Nanobody substitutions against bacterial ribosomal protein bS20

The starting design is a 122-residue nanobody that sits against the helices of bS20, a protein of the bacterial small ribosomal subunit, mainly through its CDR3 loop. Nothing here was tested at the bench: the structures and all changes in binding are a model's predictions.

Target: MANHFSALKRARQTTKRTARNRANASRLRTQLRAFREALAKGDKAGAERIYRETASALDKAIQKGVLHENTAARYKSRLNVRLNGLK

Starting nanobody: QVQLVESGGGSVQPGESLRLSCQASGRLSSINSMAWYRQAPGKQRELVARITSGGSTEYGDSAWGRFTISRDNTRNTVYLQMTSLNVEDTAVYYCNGLQKDRRYPFLEDDYWGRGTQVTVSS

The two are predicted to dock like this:
């Protein structure tokens, strides 16, 4: 069992890591919403640009431990299908 | 997989009212927000109204004061009550649902119905 000092240090580090993960998740959510708004408007050129940014954000979220790679792949695939559905 | 089915569209005269319905295949309480969009010929799709699972509402500029969005969780249905309709309201109306991912709630997925035609003509 860790001593009291070690427990306090781990608590501080956990709090810092949790805040960083929340910020990364919030940025990804904002990016996904931007993409969906472009799709809703039918703006193909804008949606294509935002898709690339969103796919990059999903890949970075994997590297940061924010989400599993299978989930990222599923979302990229769904978004790409919608993008290709625009005329 | 959520499926959304719109109904209630049709042809009406200016000044008349119409109520659109959108029925979801899953529980409405698990969907973070439901919205109505519309697309008139030659125009971009625009937000008409949105309602969250908590009951907060948002209205687009074209709907302000004339349209009311509501939800009935027991029937898994969202309604758009439209009053004082005019020719500019002629469009295909689409139902949209936004649902959080079970594993990663910060991820959201959206679903669209096929749309229902509303035509306002004298």

Numbering runs sequentially along each chain, not by an antibody scheme. In CDR3, Y104 lies against the target's L67 and T71, F106 against its A25, L28, V66 and L67, and L107 against its L28 and Y75. The loop's acids form salt bridges with target arginines: D101 with R74, E108 with R33, D109 with R78 and R82, and D110 with R36 and R82. Framework residue Q44 touches the target's K41. Each mutant is built on and compared with the template, the best design so far, and every substitution is in the nanobody.

1. What does D101E/R103T do in CDR3? Computed binding is essentially unchanged. D101 paired with the target's R74 and touched Y75, whereas the longer E101 only brushes R78. R103 hardly reached the target's T71, and T103 finds no lasting partner. The nanobody's E108 loses its bridge to target R33 but gains a backbone hydrogen bond to Y75, so gains and losses may cancel. The starting design remains the template.

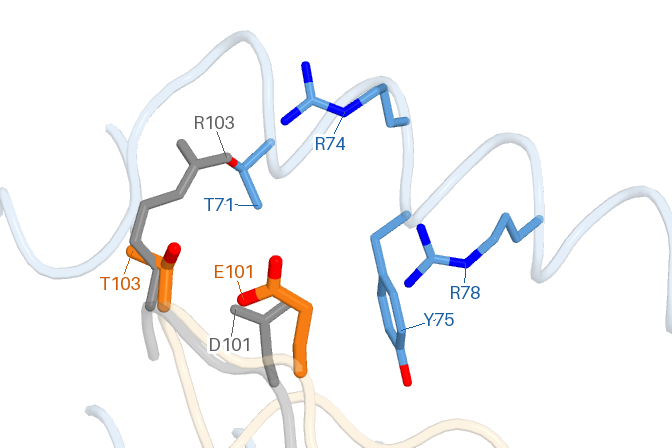
D101E/R103T, with old side chains in gray, new ones in orange and the target's T71, R74, Y75 and R78 in blue. In every panel, a dashed line is a polar contact in that particular model; a bond that most other predictions lack is treated as absent in the text.

2. How does Y104I/L107S fare in the same loop? It ranks lower, and the model cannot place it reliably. Y104 had covered the target's L67 and T71 and hydrogen-bonded to the H68 backbone, while L107 met L28 and Y75. Isoleucine cannot make that side-chain bond, and serine offers little nonpolar surface, so either could be responsible.

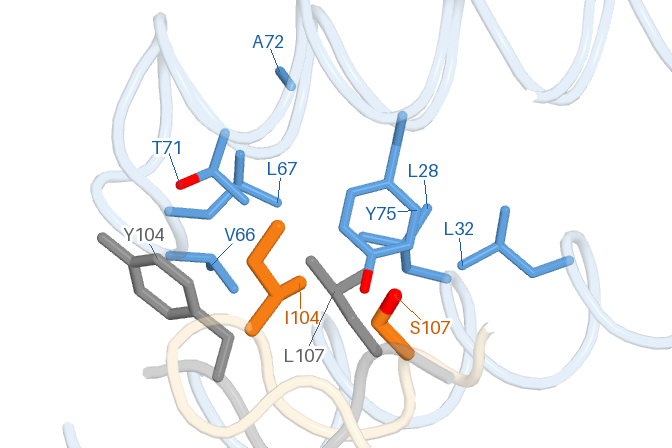
Y104I/L107S laid onto the template's pose, near target L28, L67, T71 and Y75.

3. What follows when E108Y/D110Q replaces two CDR3 acids? The mutant ranks level with the template, which stays. The bridges from these positions to the target's R33, R36 and R82 disappear. Y108 leans on R36 and bonds to R82 through the backbone, while Q110 only grazes R36 and A40. The pose shifts, bringing framework Y37 and R45 onto the target's A40 and K41, which perhaps compensates.

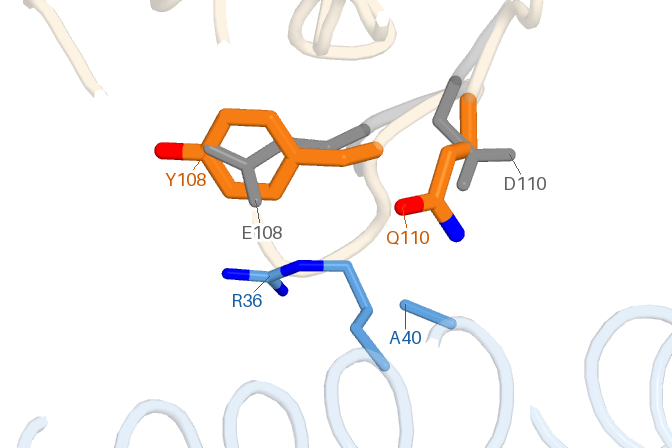
E108Y/D110Q near target R36 and A40, with the old binder laid onto the new pose.

4. What is the effect of F106S alone? Computed binding goes down, and no dependable pose emerges. The phenylalanine ring covered a nonpolar patch made of the target's helical A25 and L28 and loop residues V66 and L67. A small, polar serine probably leaves that patch bare.

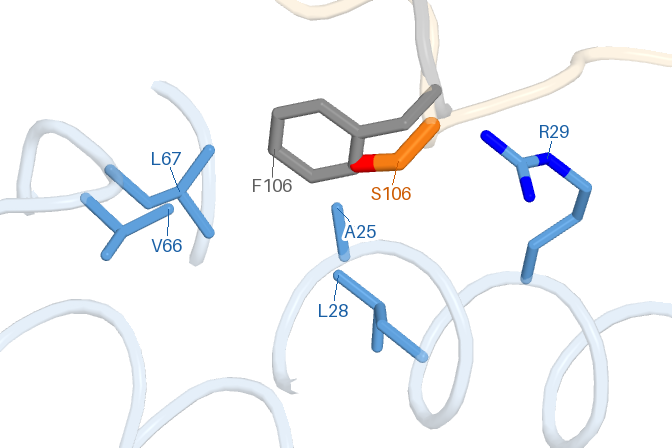
F106S beside target A25, L28, R29, V66 and L67.

5. And E108Y/D110E? It underperforms in silico, with its placement uncertain. E108 can no longer form its salt bridge to the target's R33, though position 110 keeps the charge that paired with R36 and R82. This differs from mutant 3 only in having glutamate for glutamine at 110, and without a pose the contacts cannot explain the gap.

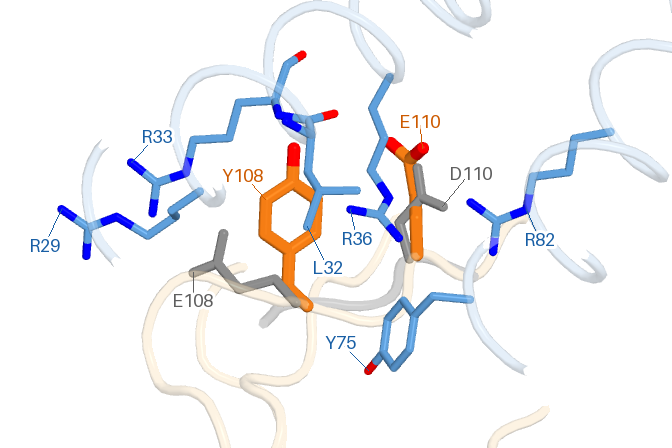
E108Y/D110E laid onto the template's pose, near target R33, R36, Y75 and R82.

6. Where does Y104S/D110W rank? It scores above the starting design and becomes the template. S104 keeps only a faint touch on the target's L67 and T71. W110 gives up the aspartate's salt bridges but spreads over target R36, L39, L79 and R82, with a backbone hydrogen bond to R82. The nanobody's Y37 and R50 also engage the target's E37, while D101 and E108 lose their bridges to R74 and R33. Burial of the large ring may help, but neither substitution is tested alone.

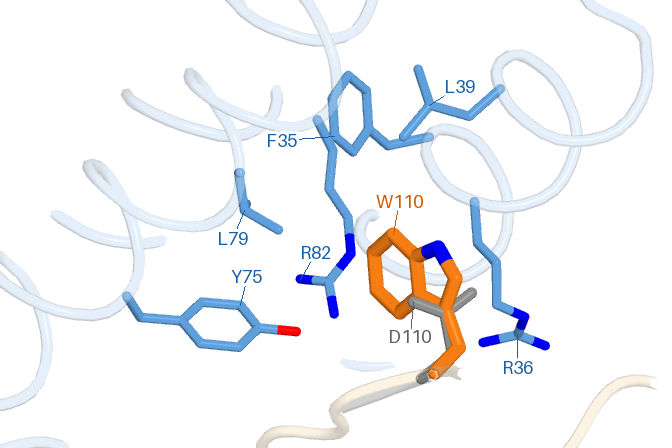
D110W among target F35, R36, L39, Y75, L79 and R82.

7. What happens when L98E/W110E adds two acids to CDR3? Computed binding goes down sharply, and the model settles on no pose. L98 had rested against the target's R36, and W110 against R36, L39, L79 and R82. Although acids might seem natural partners for arginines, both substitutions remove nonpolar surface, a plausible cost.

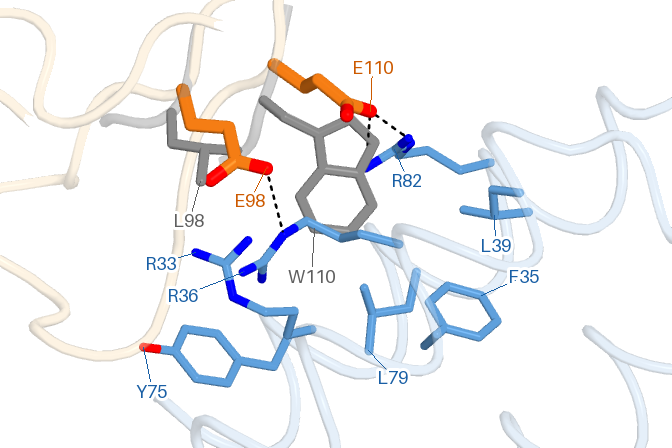
L98E/W110E near target R33, R36, L39, L79 and R82.

8. How does W110E do by itself? It ranks lower, though less severely than mutant 7. E110 touches the target's R36 and forms a salt bridge with R82, but no longer reaches L39 or L79, and the nanobody's R50 loses its bridge to target E37. Here the new charge pair apparently does not repay the lost packing. The comparison also suggests that L98E did harm of its own.

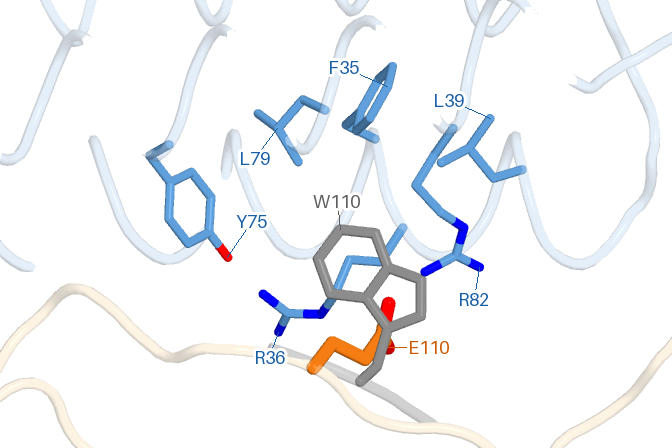
W110E beside target R36, L39, L79 and R82.

9. Does the hydroxyl added by F106Y matter? The mutant outperforms the template in silico and takes its place. F106 had come to lie against the target's R29 and V66, whereas Y106 meets A25, V66 and L67. W110 slips off target L39. The ring may sit better on the nonpolar patch, but no new hydrogen bond appears to account for the hydroxyl's benefit.

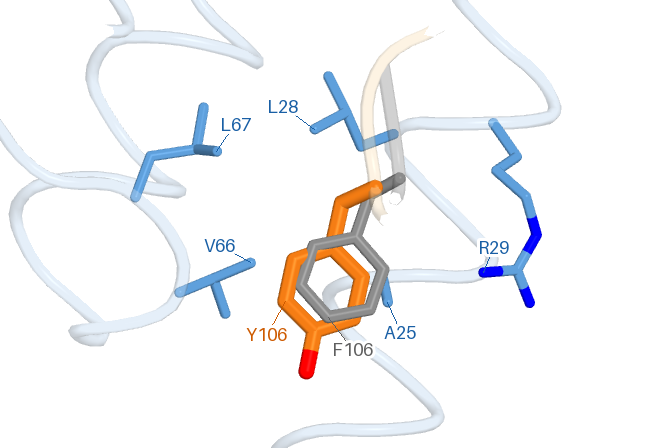
F106Y with target A25, L28, R29, V66 and L67.

10. What comes of E58R/L107Y, in CDR2 and CDR3? It scores far below the template. The nanobody's E58 had formed a salt bridge with the target's R33, and R58 finds no stable partner. L107 lay against target L67 and Y75, while Y107 reaches L32, Y75, R78 and L79, and E108 loses its backbone bond to Y75. Reversing a charge beside an arginine or crowding position 107 could each outweigh the added packing.

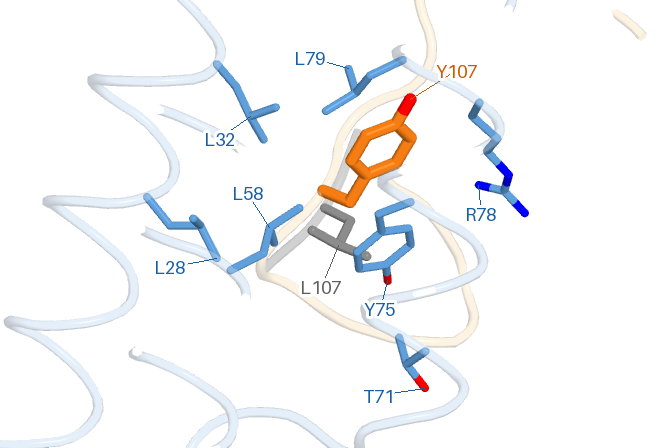
L107Y among target L28, L32, Y75, R78 and L79.

11. What about R103Q/W110E? Computed binding goes up, and this mutant is the new template. R103 had held a positive charge near the target's R74. Neutral Q103 hydrogen-bonds to R74 and rests against it and T71, and the nanobody's D101 regains its bridge to R74. E110 again trades the tryptophan's packing for a bridge to target R82, and Y106 leaves L67. Since W110E alone ranked lower, relief of repulsion at 103 is the likelier source of the gain, though that comparison was made before F106Y.

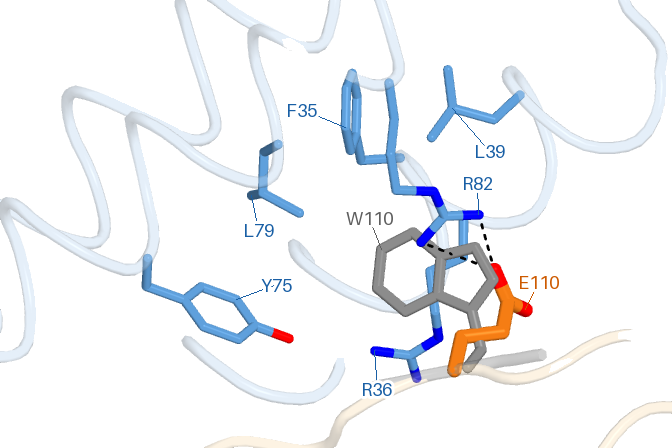
W110E with target R36, L39, L79 and R82.

12. How does L98I/Q103R compare? It ranks much lower. I98 still touches the target's R36, as leucine did, but R103 replaces the hydrogen bond to R74 with an encounter between positive charges. Framework Y37 also loses its hydrogen bond to target E37. Repulsion probably contributes, and the branched isoleucine may fit less well.

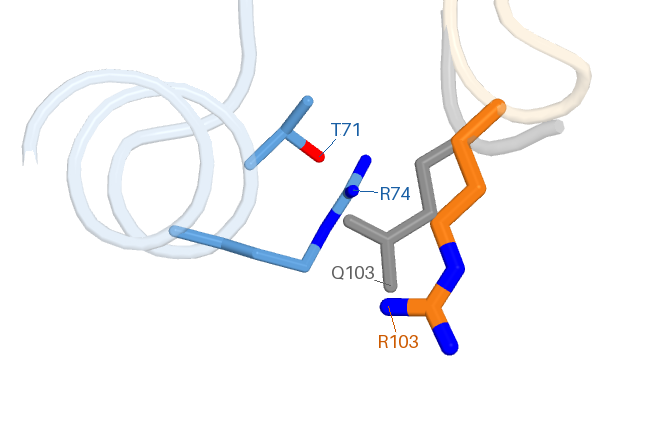
Q103R beside target T71 and R74.

13. What does L107F change? Computed binding goes down steeply, leaving no trustworthy pose. Leucine had fitted against the target's L67 and Y75. Phenylalanine is also nonpolar, so its larger, rigid ring is the likely problem, which would fit the tyrosine in mutant 10 as well.

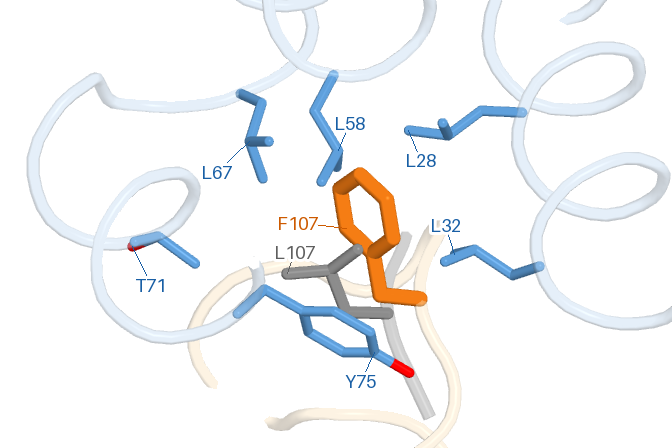
L107F near target L28, L32, L67, T71 and Y75.

14. Is E110D an even exchange? No, it underperforms in silico. D110 keeps the salt bridge to the target's R82 but loses glutamate's contact with R36, and a new touch between framework R45 and target K41 does not make up the difference. On this template, the extra methylene seems to let one side chain serve both arginines.

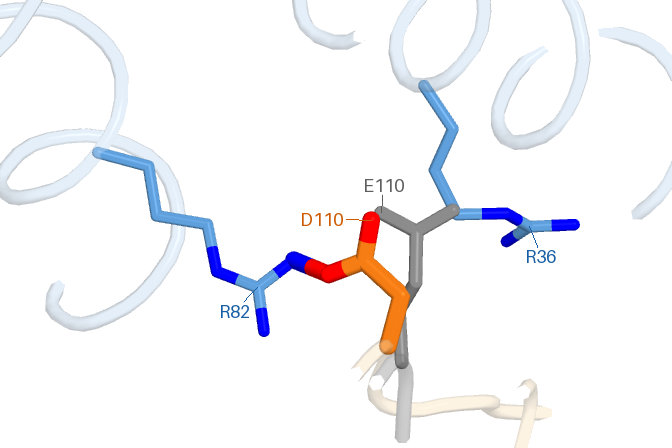
E110D with target R36 and R82.

15. Where does E58Q/Y106L land? Far below the template in the computed ranking. Q58 resembles glutamate in shape but lacks its charge, and the bridge to the target's R33 vanishes. L106 touches target A25 and V66, just as tyrosine did. The lost bridge is the visible change, but losing the aromatic ring could matter too.

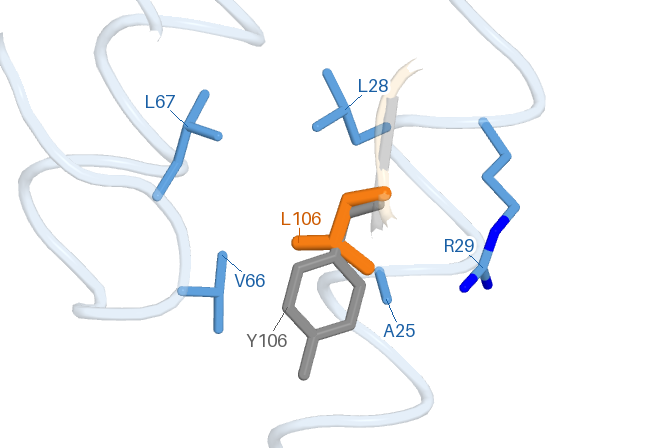
Y106L near target A25, L28, V66 and L67.

16. What is the result of Y106W/D109N? The mutant ranks much lower. W106 adds the target's R29 and L67 to the tyrosine's A25 and V66, while N109 turns a salt bridge with target R78 into a hydrogen bond. Q103 also stops resting on target T71 and R74. The bulkier ring may displace the loop, or the missing charge may be the greater cost.

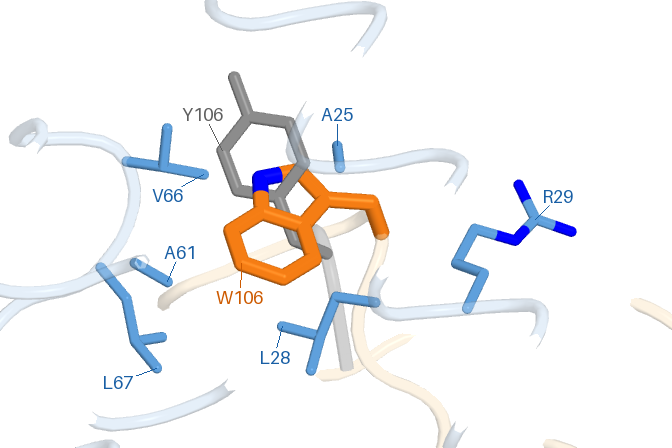
Y106W among target A25, R29, V66 and L67.

17. How does E58T/Q103R perform? It scores below the template. The short, neutral T58 loses the bridge to the target's R33, and R103 again brings positive charge up to R74 in place of a hydrogen bond. Both changes look electrostatically unfavorable, and their shares cannot be separated.

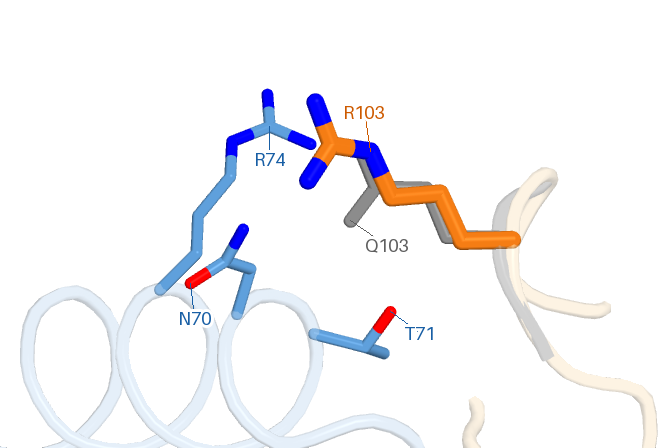
Q103R near target N70, T71 and R74.

18. What does Y106R do? Computed binding goes down by a wide margin. R106 still touches the target's A25 and V66, and Q103 loses contact with T71, a small change for so large a drop. A flexible, charged side chain is probably a poor substitute for a ring on a nonpolar patch close to target R29.

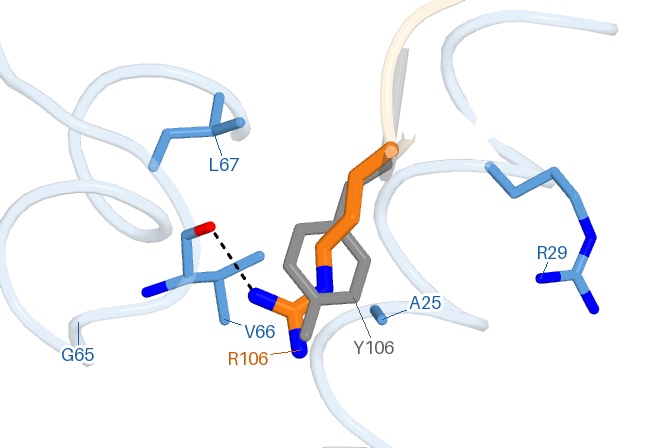
Y106R beside target A25, R29, V66 and L67.

The best design overall is mutant 11, which carries R103Q/Y104S/F106Y/D110E relative to the start. It scores far above the starting design in silico, and its interface is predicted with confidence.

Final nanobody: QVQLVESGGGSVQPGESLRLSCQASGRLSSINSMAWYRQAPGKQRELVARITSGGSTEYGDSAWGRFTISRDNTRNTVYLQMTSLNVEDTAVYYCNGLQKDRQSPYLEDEYWGRGTQVTVSS

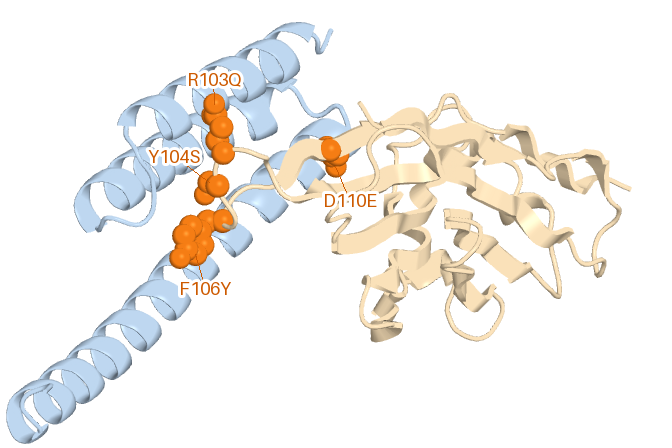
The final complex, with the target pale blue, the binder pale orange and side chains that differ from the start as orange spheres.

Against this target, the predictions favor a CDR3 that combines closely fitted nonpolar side chains with acids facing the arginines. Position 106 does best with tyrosine over the target's A25 and V66, and poorly with serine or arginine. Position 107 favors leucine against target L67 and Y75, and position 98 leucine against R36. At 103, neutral glutamine appears to suit target R74, while 104 can be as small as serine. At 110, glutamate beats aspartate in the final setting, although tryptophan beat glutamate on an earlier template.

The other acids pair E58 with target R33, D101 with R74 and R78, E108 with R36, and D109 with R78. Every mutant that removed the charge at 58 or 109 ranked lower, though each carried a second substitution. Framework Y37, Q44, R45 and W112 complete the interface around target E37, A40 and K41. The predictions argue against an aromatic ring at 107, an acid at 98, positive charge facing the target's arginines, and assuming that wider contact alone means a better design.